The target is mitochondrial thioredoxin.

Target sequence: MTSRLLCNLGMRYFSQSPTVSTKISRHVLKRNIQTTWSARDIFTVQDEKDFQDKVVGSKRPVVVEFHATWCGPCKMLMPRMEKQMVNYNDKVDMAKVDIDELPDVAMEYNVGAVPSVLLIKDGKVLDKFVGLKDEDQIDTFLTNAAKQ

Starting binder sequence: SGMLRFMARSTKMLIKNVEEAKSNEEADDIAAKYYDEQSFMLGQFESEDVKKALERLKEIREKDPENLKKNILEWAKELVKIFEKMAEEEEANQ

Folding the sequences together gives this model.
């Protein structure tokens, strides 16, 4: 009985948190928010098909942050964006695109500087900003995104 | 490096946009926007070639306003070559 219970607890706990989804999604720290499925969460774009499916094909406005690992301001902007998105995630999705992993997407959308944040709906760019922004500037941008 | 290749690609996008400009004033506005958007990244380079290219842009705008589109295109093409050469050198030393 004891070993059977420990195996079940171990496997159940491991199965509930086993995926390297933490590597795909850095939302492990947000699991306490009751993860409804990722359709309305912040997500990392994996490849060009994923971008077409989740961004271009989305029926909701999507805020797309283009970033790179060598980009210092990107490391400051990303957590600010994620924090503010909590207030808008019922109406707006957020996609993260690494320009080194998806250079063709960056080129297609004329991303010439990082960080760049684009508002996309129905496959069209409706708004854009470039560079580091503070919380008030981000809130203004996301308020506009939520109205689309 | 990924950064230098990105800067080269970004400058190629500038060239395409300036080629489509219909006037010297439009070409100048496009180049000014590029500079403003890239100012953080451009300021991080210690390369004398990059620094000299940025100073040349200022001279082009002041000294030959009747040929801004042409001179901006030549300037941007020079900048692409600088970034590509720097990327090749960095990759060769890795």

All structures and effects on binding described here come from computation, and none was measured.

The first design made the binder replacements Phe6Lys/Phe40His. Phe6, in helix 1, had rested against the target's Trp70, Ile99, Gly112 and Ala113, and Phe40, in helix 2, against its Pro73. Predicted affinity fell sharply, and the binder could not be placed reliably. Putting polar groups on two nonpolar surfaces probably cost hydrophobic contact, though the two effects could not be separated.

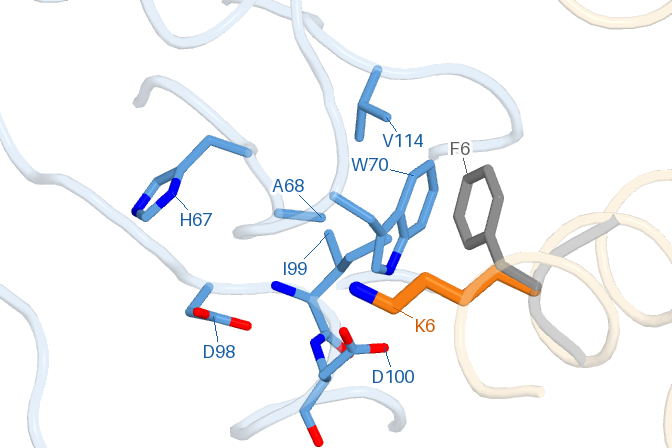
Phe6Lys on the earlier pose near the target's Trp70, Ile99 and Val114, with the old side chain gray, the new one orange and target residues blue. Each close-up shows one of several predicted models, with close polar atoms joined by dashes; a bond that most other predictions lack is treated as absent in the text.

Next came Gly2Lys, in helix 1, where the glycine had only grazed the target's Trp70 and Asp100. Predicted affinity rose, and this became the best design so far. The lysine lay against Asp100, plausibly adding both surface contact and a positive charge near the carboxylate.

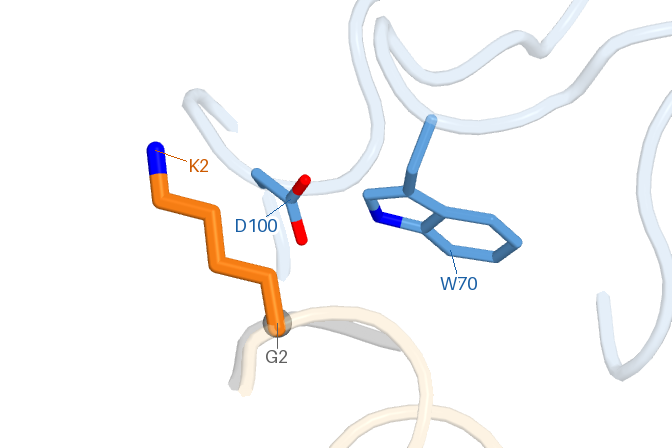
Gly2Lys beside the target's Trp70 and Asp100.

Phe6Ile/Arg9Ile/Glu37Arg was built on that design. Phe6 had filled its site by the target's Trp70 and Ile99, also reaching Val114; Arg9 had brushed Asp100, and Glu37, in helix 2, had leaned on the strand residue Val130. A steep fall in predicted affinity followed, with no dependable model of the complex. A branched isoleucine may have been a poor substitute for the flat ring, but the two charge changes could also have contributed.

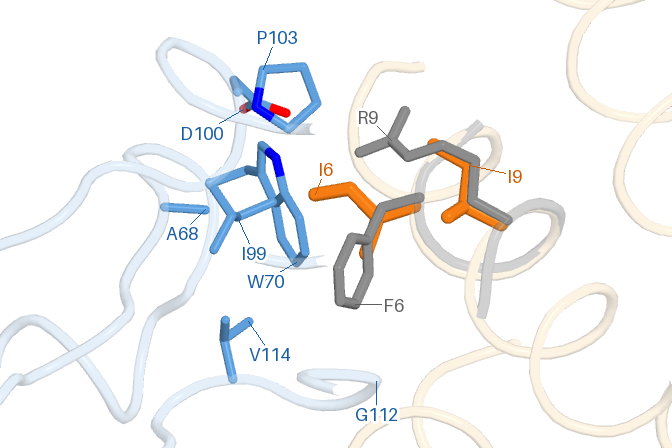
Phe6Ile/Arg9Ile on the earlier pose, with the target's Trp70, Ile99, Asp100 and Val114.

In Phe40Tyr/Lys58Phe, the old Phe40 had touched the target's Pro73, while Lys58, in helix 3, had made no lasting contact. Predicted affinity rose, and both replacements were carried forward. Tyr40 stayed on Pro73, a common pairing of aromatic and proline rings, and Phe58 remained off the interface. The contacts did not explain the gain or show which replacement supplied it.

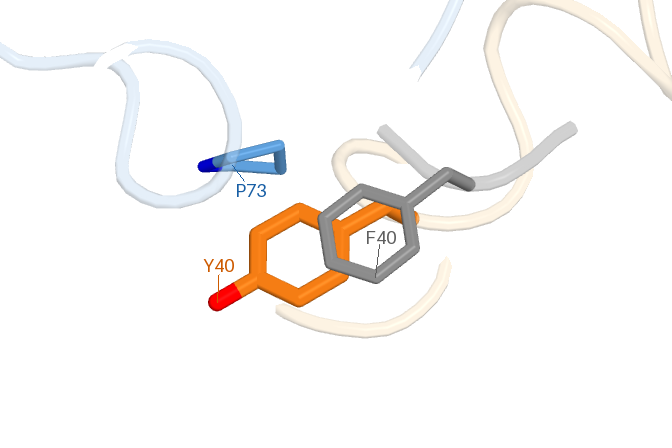
Phe40Tyr next to the target's Pro73.

Met3Phe/Phe6Ile changed two helix 1 residues that had both contacted the target's Trp70, with Phe6 also covering Ile99, Gly112 and Ala113. Predicted affinity dropped a long way, and the binding mode became uncertain. Both designs containing Ile6 had now fared badly, suggesting that hydrophobicity alone was insufficient there, although a rigid ring at position 3 may also have fitted poorly.

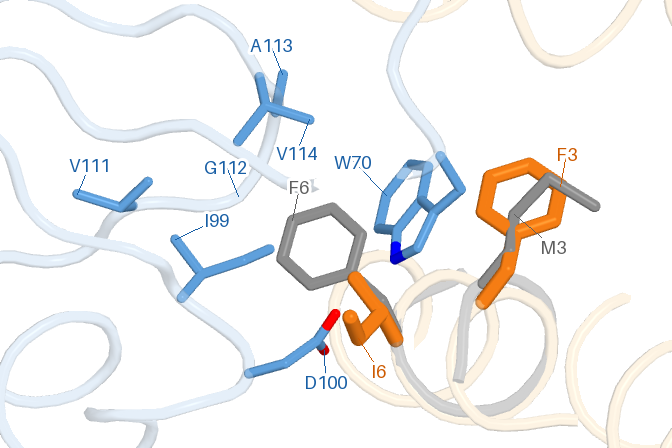
Met3Phe/Phe6Ile on the earlier pose, among the target's Trp70, Ile99, Gly112 and Ala113.

Lys2Gly/Met3Lys replaced the residues lying against the target's Asp100 and Trp70, respectively. The result was a fall in predicted affinity. Lys3 still met Trp70, but Gly2 only skimmed the surface. Since lysine at position 2 had helped on its own, its removal was the likelier cause.

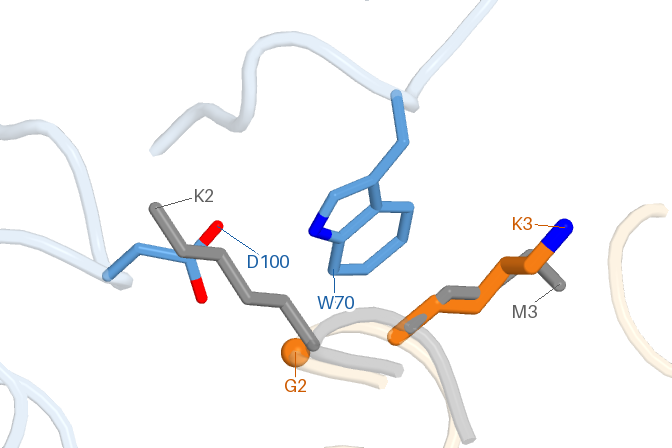
Lys2Gly/Met3Lys beside the target's Trp70 and Asp100.

The next design was Lys2Glu/Glu37Tyr/Gln38Ser. Lys2 had contacted the target's Asp100 and Glu37 its Val130, while Gln38, in helix 2, had touched Ala113 and hydrogen-bonded to the Gly112 backbone. Predicted affinity fell heavily. The binder shifted, and Tyr37 met Ala113 and hydrogen-bonded to the Val114 backbone, but Ser38 lost its hold and Glu2 sat close to the like-charged Asp100. Repulsion and the missing Gly112 bond probably outweighed the new contacts.

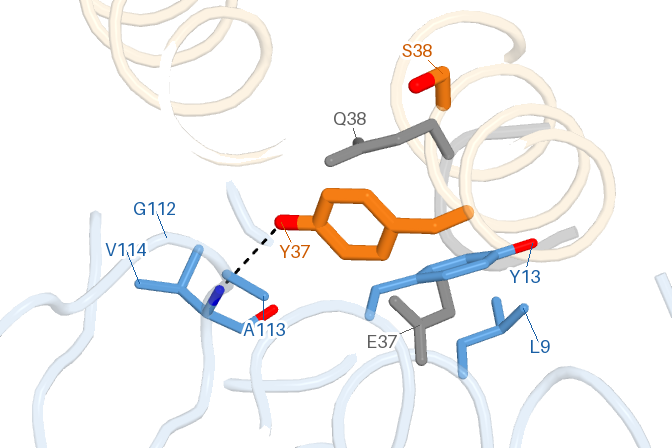
Glu37Tyr/Gln38Ser near the target's Gly112, Ala113 and Val114, with the old binder laid onto the new pose.

Met3Lys/Phe6Gly returned to the pair on the target's Trp70, where Phe6 had also spanned Ile99, Gly112 and Ala113. Here predicted affinity fell. Lys3 kept Trp70, whereas Gly6 made no persistent contact. The binder moved, letting its Arg9 form a salt bridge with Asp100, hydrogen-bond to the Ile99 backbone and touch Pro103. Those gains may have partly offset the loss of the ring.

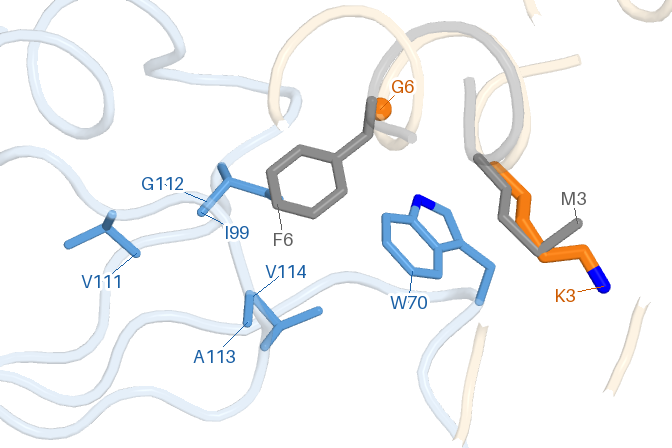
Met3Lys/Phe6Gly with the target's Trp70, Ile99, Gly112 and Ala113.

Phe6Tyr/Tyr40Phe added a hydroxyl to the ring in the target's Trp70 and Ile99 site and removed one from the ring on Pro73. Predicted affinity declined. Tyr6 hydrogen-bonded to the Val111 backbone but lost Ala113, the binder's Met13 traded Gly112 for Met107, and Phe40 stayed on Pro73. The hydroxyl may have disturbed the fit at position 6, though reversing Phe40Tyr could also have mattered.

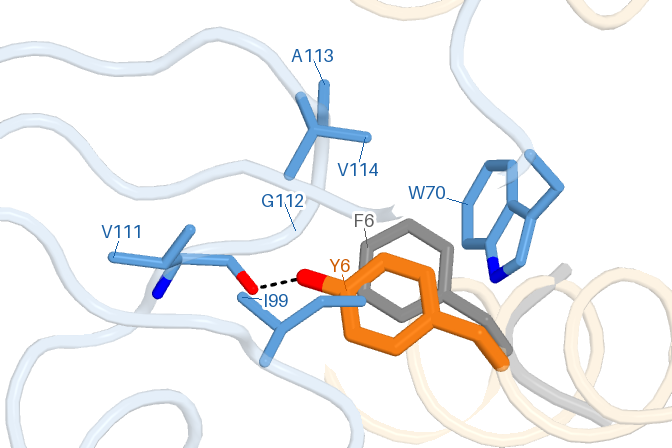
Phe6Tyr among the target's Trp70, Ile99, Val111 and Ala113.

Met3Lys/Gln38Asn/Gln44Glu followed. Met3 had lain on the target's Trp70, Gln38 had engaged Gly112 and Ala113, and Gln44, in helix 2, had had no regular partner. Predicted affinity rose, making this the best design so far. Lys3 and Asn38 preserved the old contacts, including the backbone hydrogen bond, and Glu44 stayed clear of the target. The binder's Met41, already on Trp70, now reached Cys71 and Pro73 too. The shorter amide may have let helix 2 settle closer, but no single replacement could be credited.

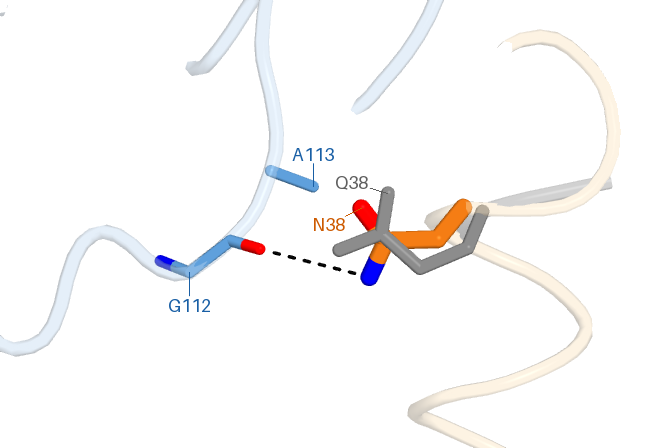
Gln38Asn beside the target's Gly112 and Ala113.

From there, Lys3Glu/Phe6Tyr/Met41Trp altered three residues touching the target's Trp70. Phe6 had also contacted Ile99 and Gly112 through Val114, and Met41 had contacted Cys71 and Pro73. Predicted affinity plunged, and no trustworthy placement emerged. Two larger side chains may have crowded Trp70, and the glutamate brought negative charge to the end of the helix nearest Asp100.

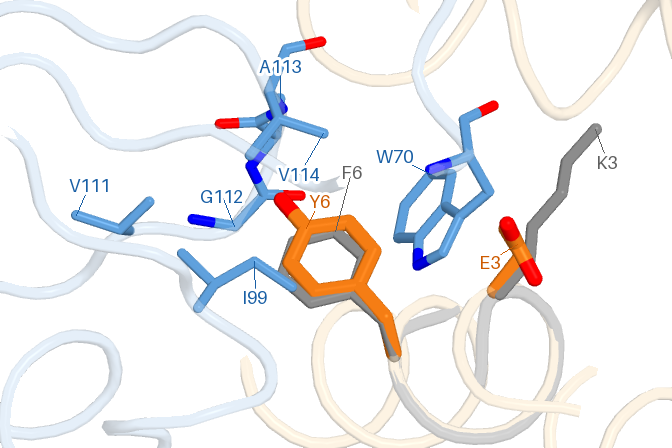
Lys3Glu/Phe6Tyr on the earlier pose, around the target's Trp70, Ile99 and Val114.

Glu37Ser, made alone, shortened the side chain resting on the target's Val130. This lowered predicted affinity. Serine only just reached Ala113 and Val130, and the binder's Phe6 lost Val114. Glutamate's longer chain had probably supplied contact that serine could not.

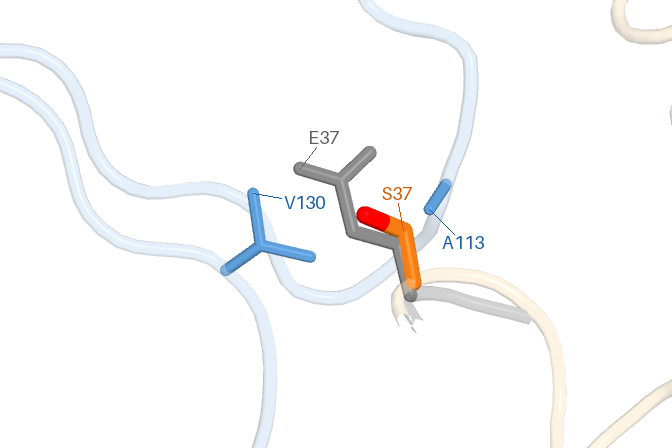
Glu37Ser near the target's Ala113 and Val130.

Tyr40Ile/Leu79Met replaced the ring on the target's Pro73 and a helix 4 residue away from the interface. Predicted affinity was essentially unchanged, and the design was not carried forward. Neither new residue held a contact, and as the binder shifted, Met41 lost Cys71 and Pro73 and Phe6 lost Val114. Its Arg9, however, again engaged Ile99, Asp100 and Pro103, apparently compensating.

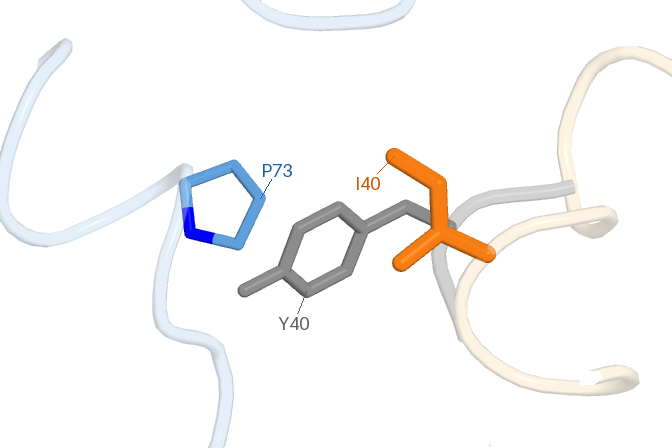
Tyr40Ile beside the target's Pro73.

In Glu37Arg/Met41Arg, the old glutamate had touched the target's Val130, and the methionine its Trp70, Cys71 and Pro73. The fall in predicted affinity was large. Arg37 kept Val130 but approached the target's Lys128, while Arg41 kept Trp70 and hydrogen-bonded to the Val114 backbone, giving up Cys71 and Pro73. The binder moved, gaining the same Arg9 interactions but loosening contacts made by Phe6, Met13 and Asn38. Charge repulsion and lost nonpolar contact probably both counted.

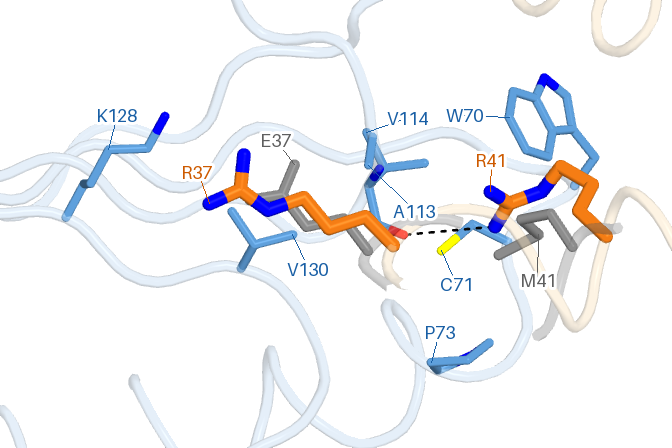
Glu37Arg/Met41Arg with the target's Trp70, Cys71, Pro73, Val114, Lys128 and Val130.

Glu37Phe put an aromatic ring where glutamate had met the target's Val130. Predicted affinity fell. Phe37 still touched Val130, and the binder's Met13 exchanged Gly112 for Met107. These contacts offered little explanation, although the loss of negative charge near the target's Lys128 would fit every replacement tried at position 37.

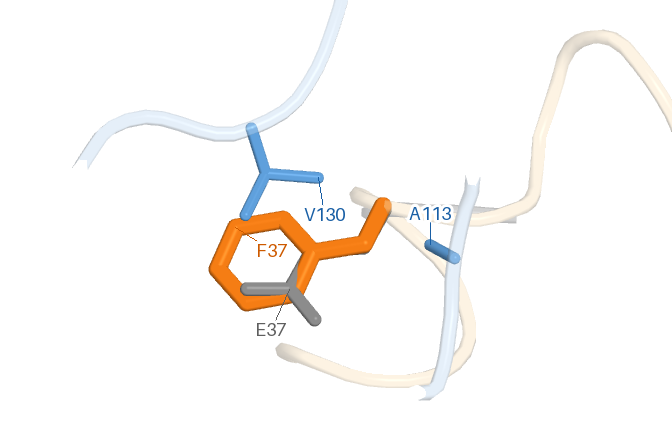
Glu37Phe near the target's Ala113 and Val130.

The best design overall was the one reached with Met3Lys/Gln38Asn/Gln44Glu, which also carried Gly2Lys/Phe40Tyr/Lys58Phe. Its predicted affinity was far above that of the starting binder, and its interface was modelled with confidence.

Final binder sequence: SKKLRFMARSTKMLIKNVEEAKSNEEADDIAAKYYDENSYMLGEFESEDVKKALERLFEIREKDPENLKKNILEWAKELVKIFEKMAEEEEANQ

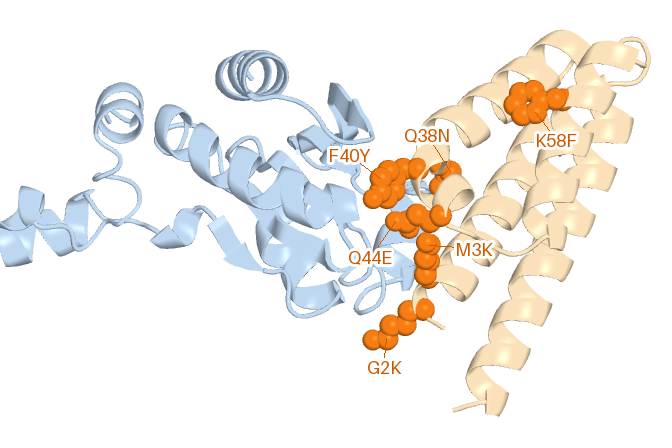
The whole final complex, with the target pale blue, the binder pale orange and side chains that differ from the start as orange spheres.

Taken together, the predictions favored a binder whose first two helices covered the target's Trp70 and its loop from Asn110 to Val114. Phenylalanine at binder position 6 was central: every design replacing it lost ground, although none changed it alone. Flexible Met41 suited Trp70, Cys71 and Pro73, and position 3 accommodated methionine or lysine along Trp70. Tyr40 sat well on Pro73 but was dispensable in a shifted pose. An amide at position 38 hydrogen-bonded to the Gly112 backbone, as did Ser10, while Met13 covered Asn110 to Gly112; those last two binder residues were never varied.

At the edges, the predictions favored lysine at position 2, by the target's Asp100, and glutamate at position 37, on Val130 and toward Lys128. They argued against like charges at either place, a serine too short to reach from position 37 or 38, and tryptophan or arginine at position 41, though much of that evidence came from combined replacements. New backbone hydrogen bonds did not raise predicted affinity in designs that gave up existing contacts to make them.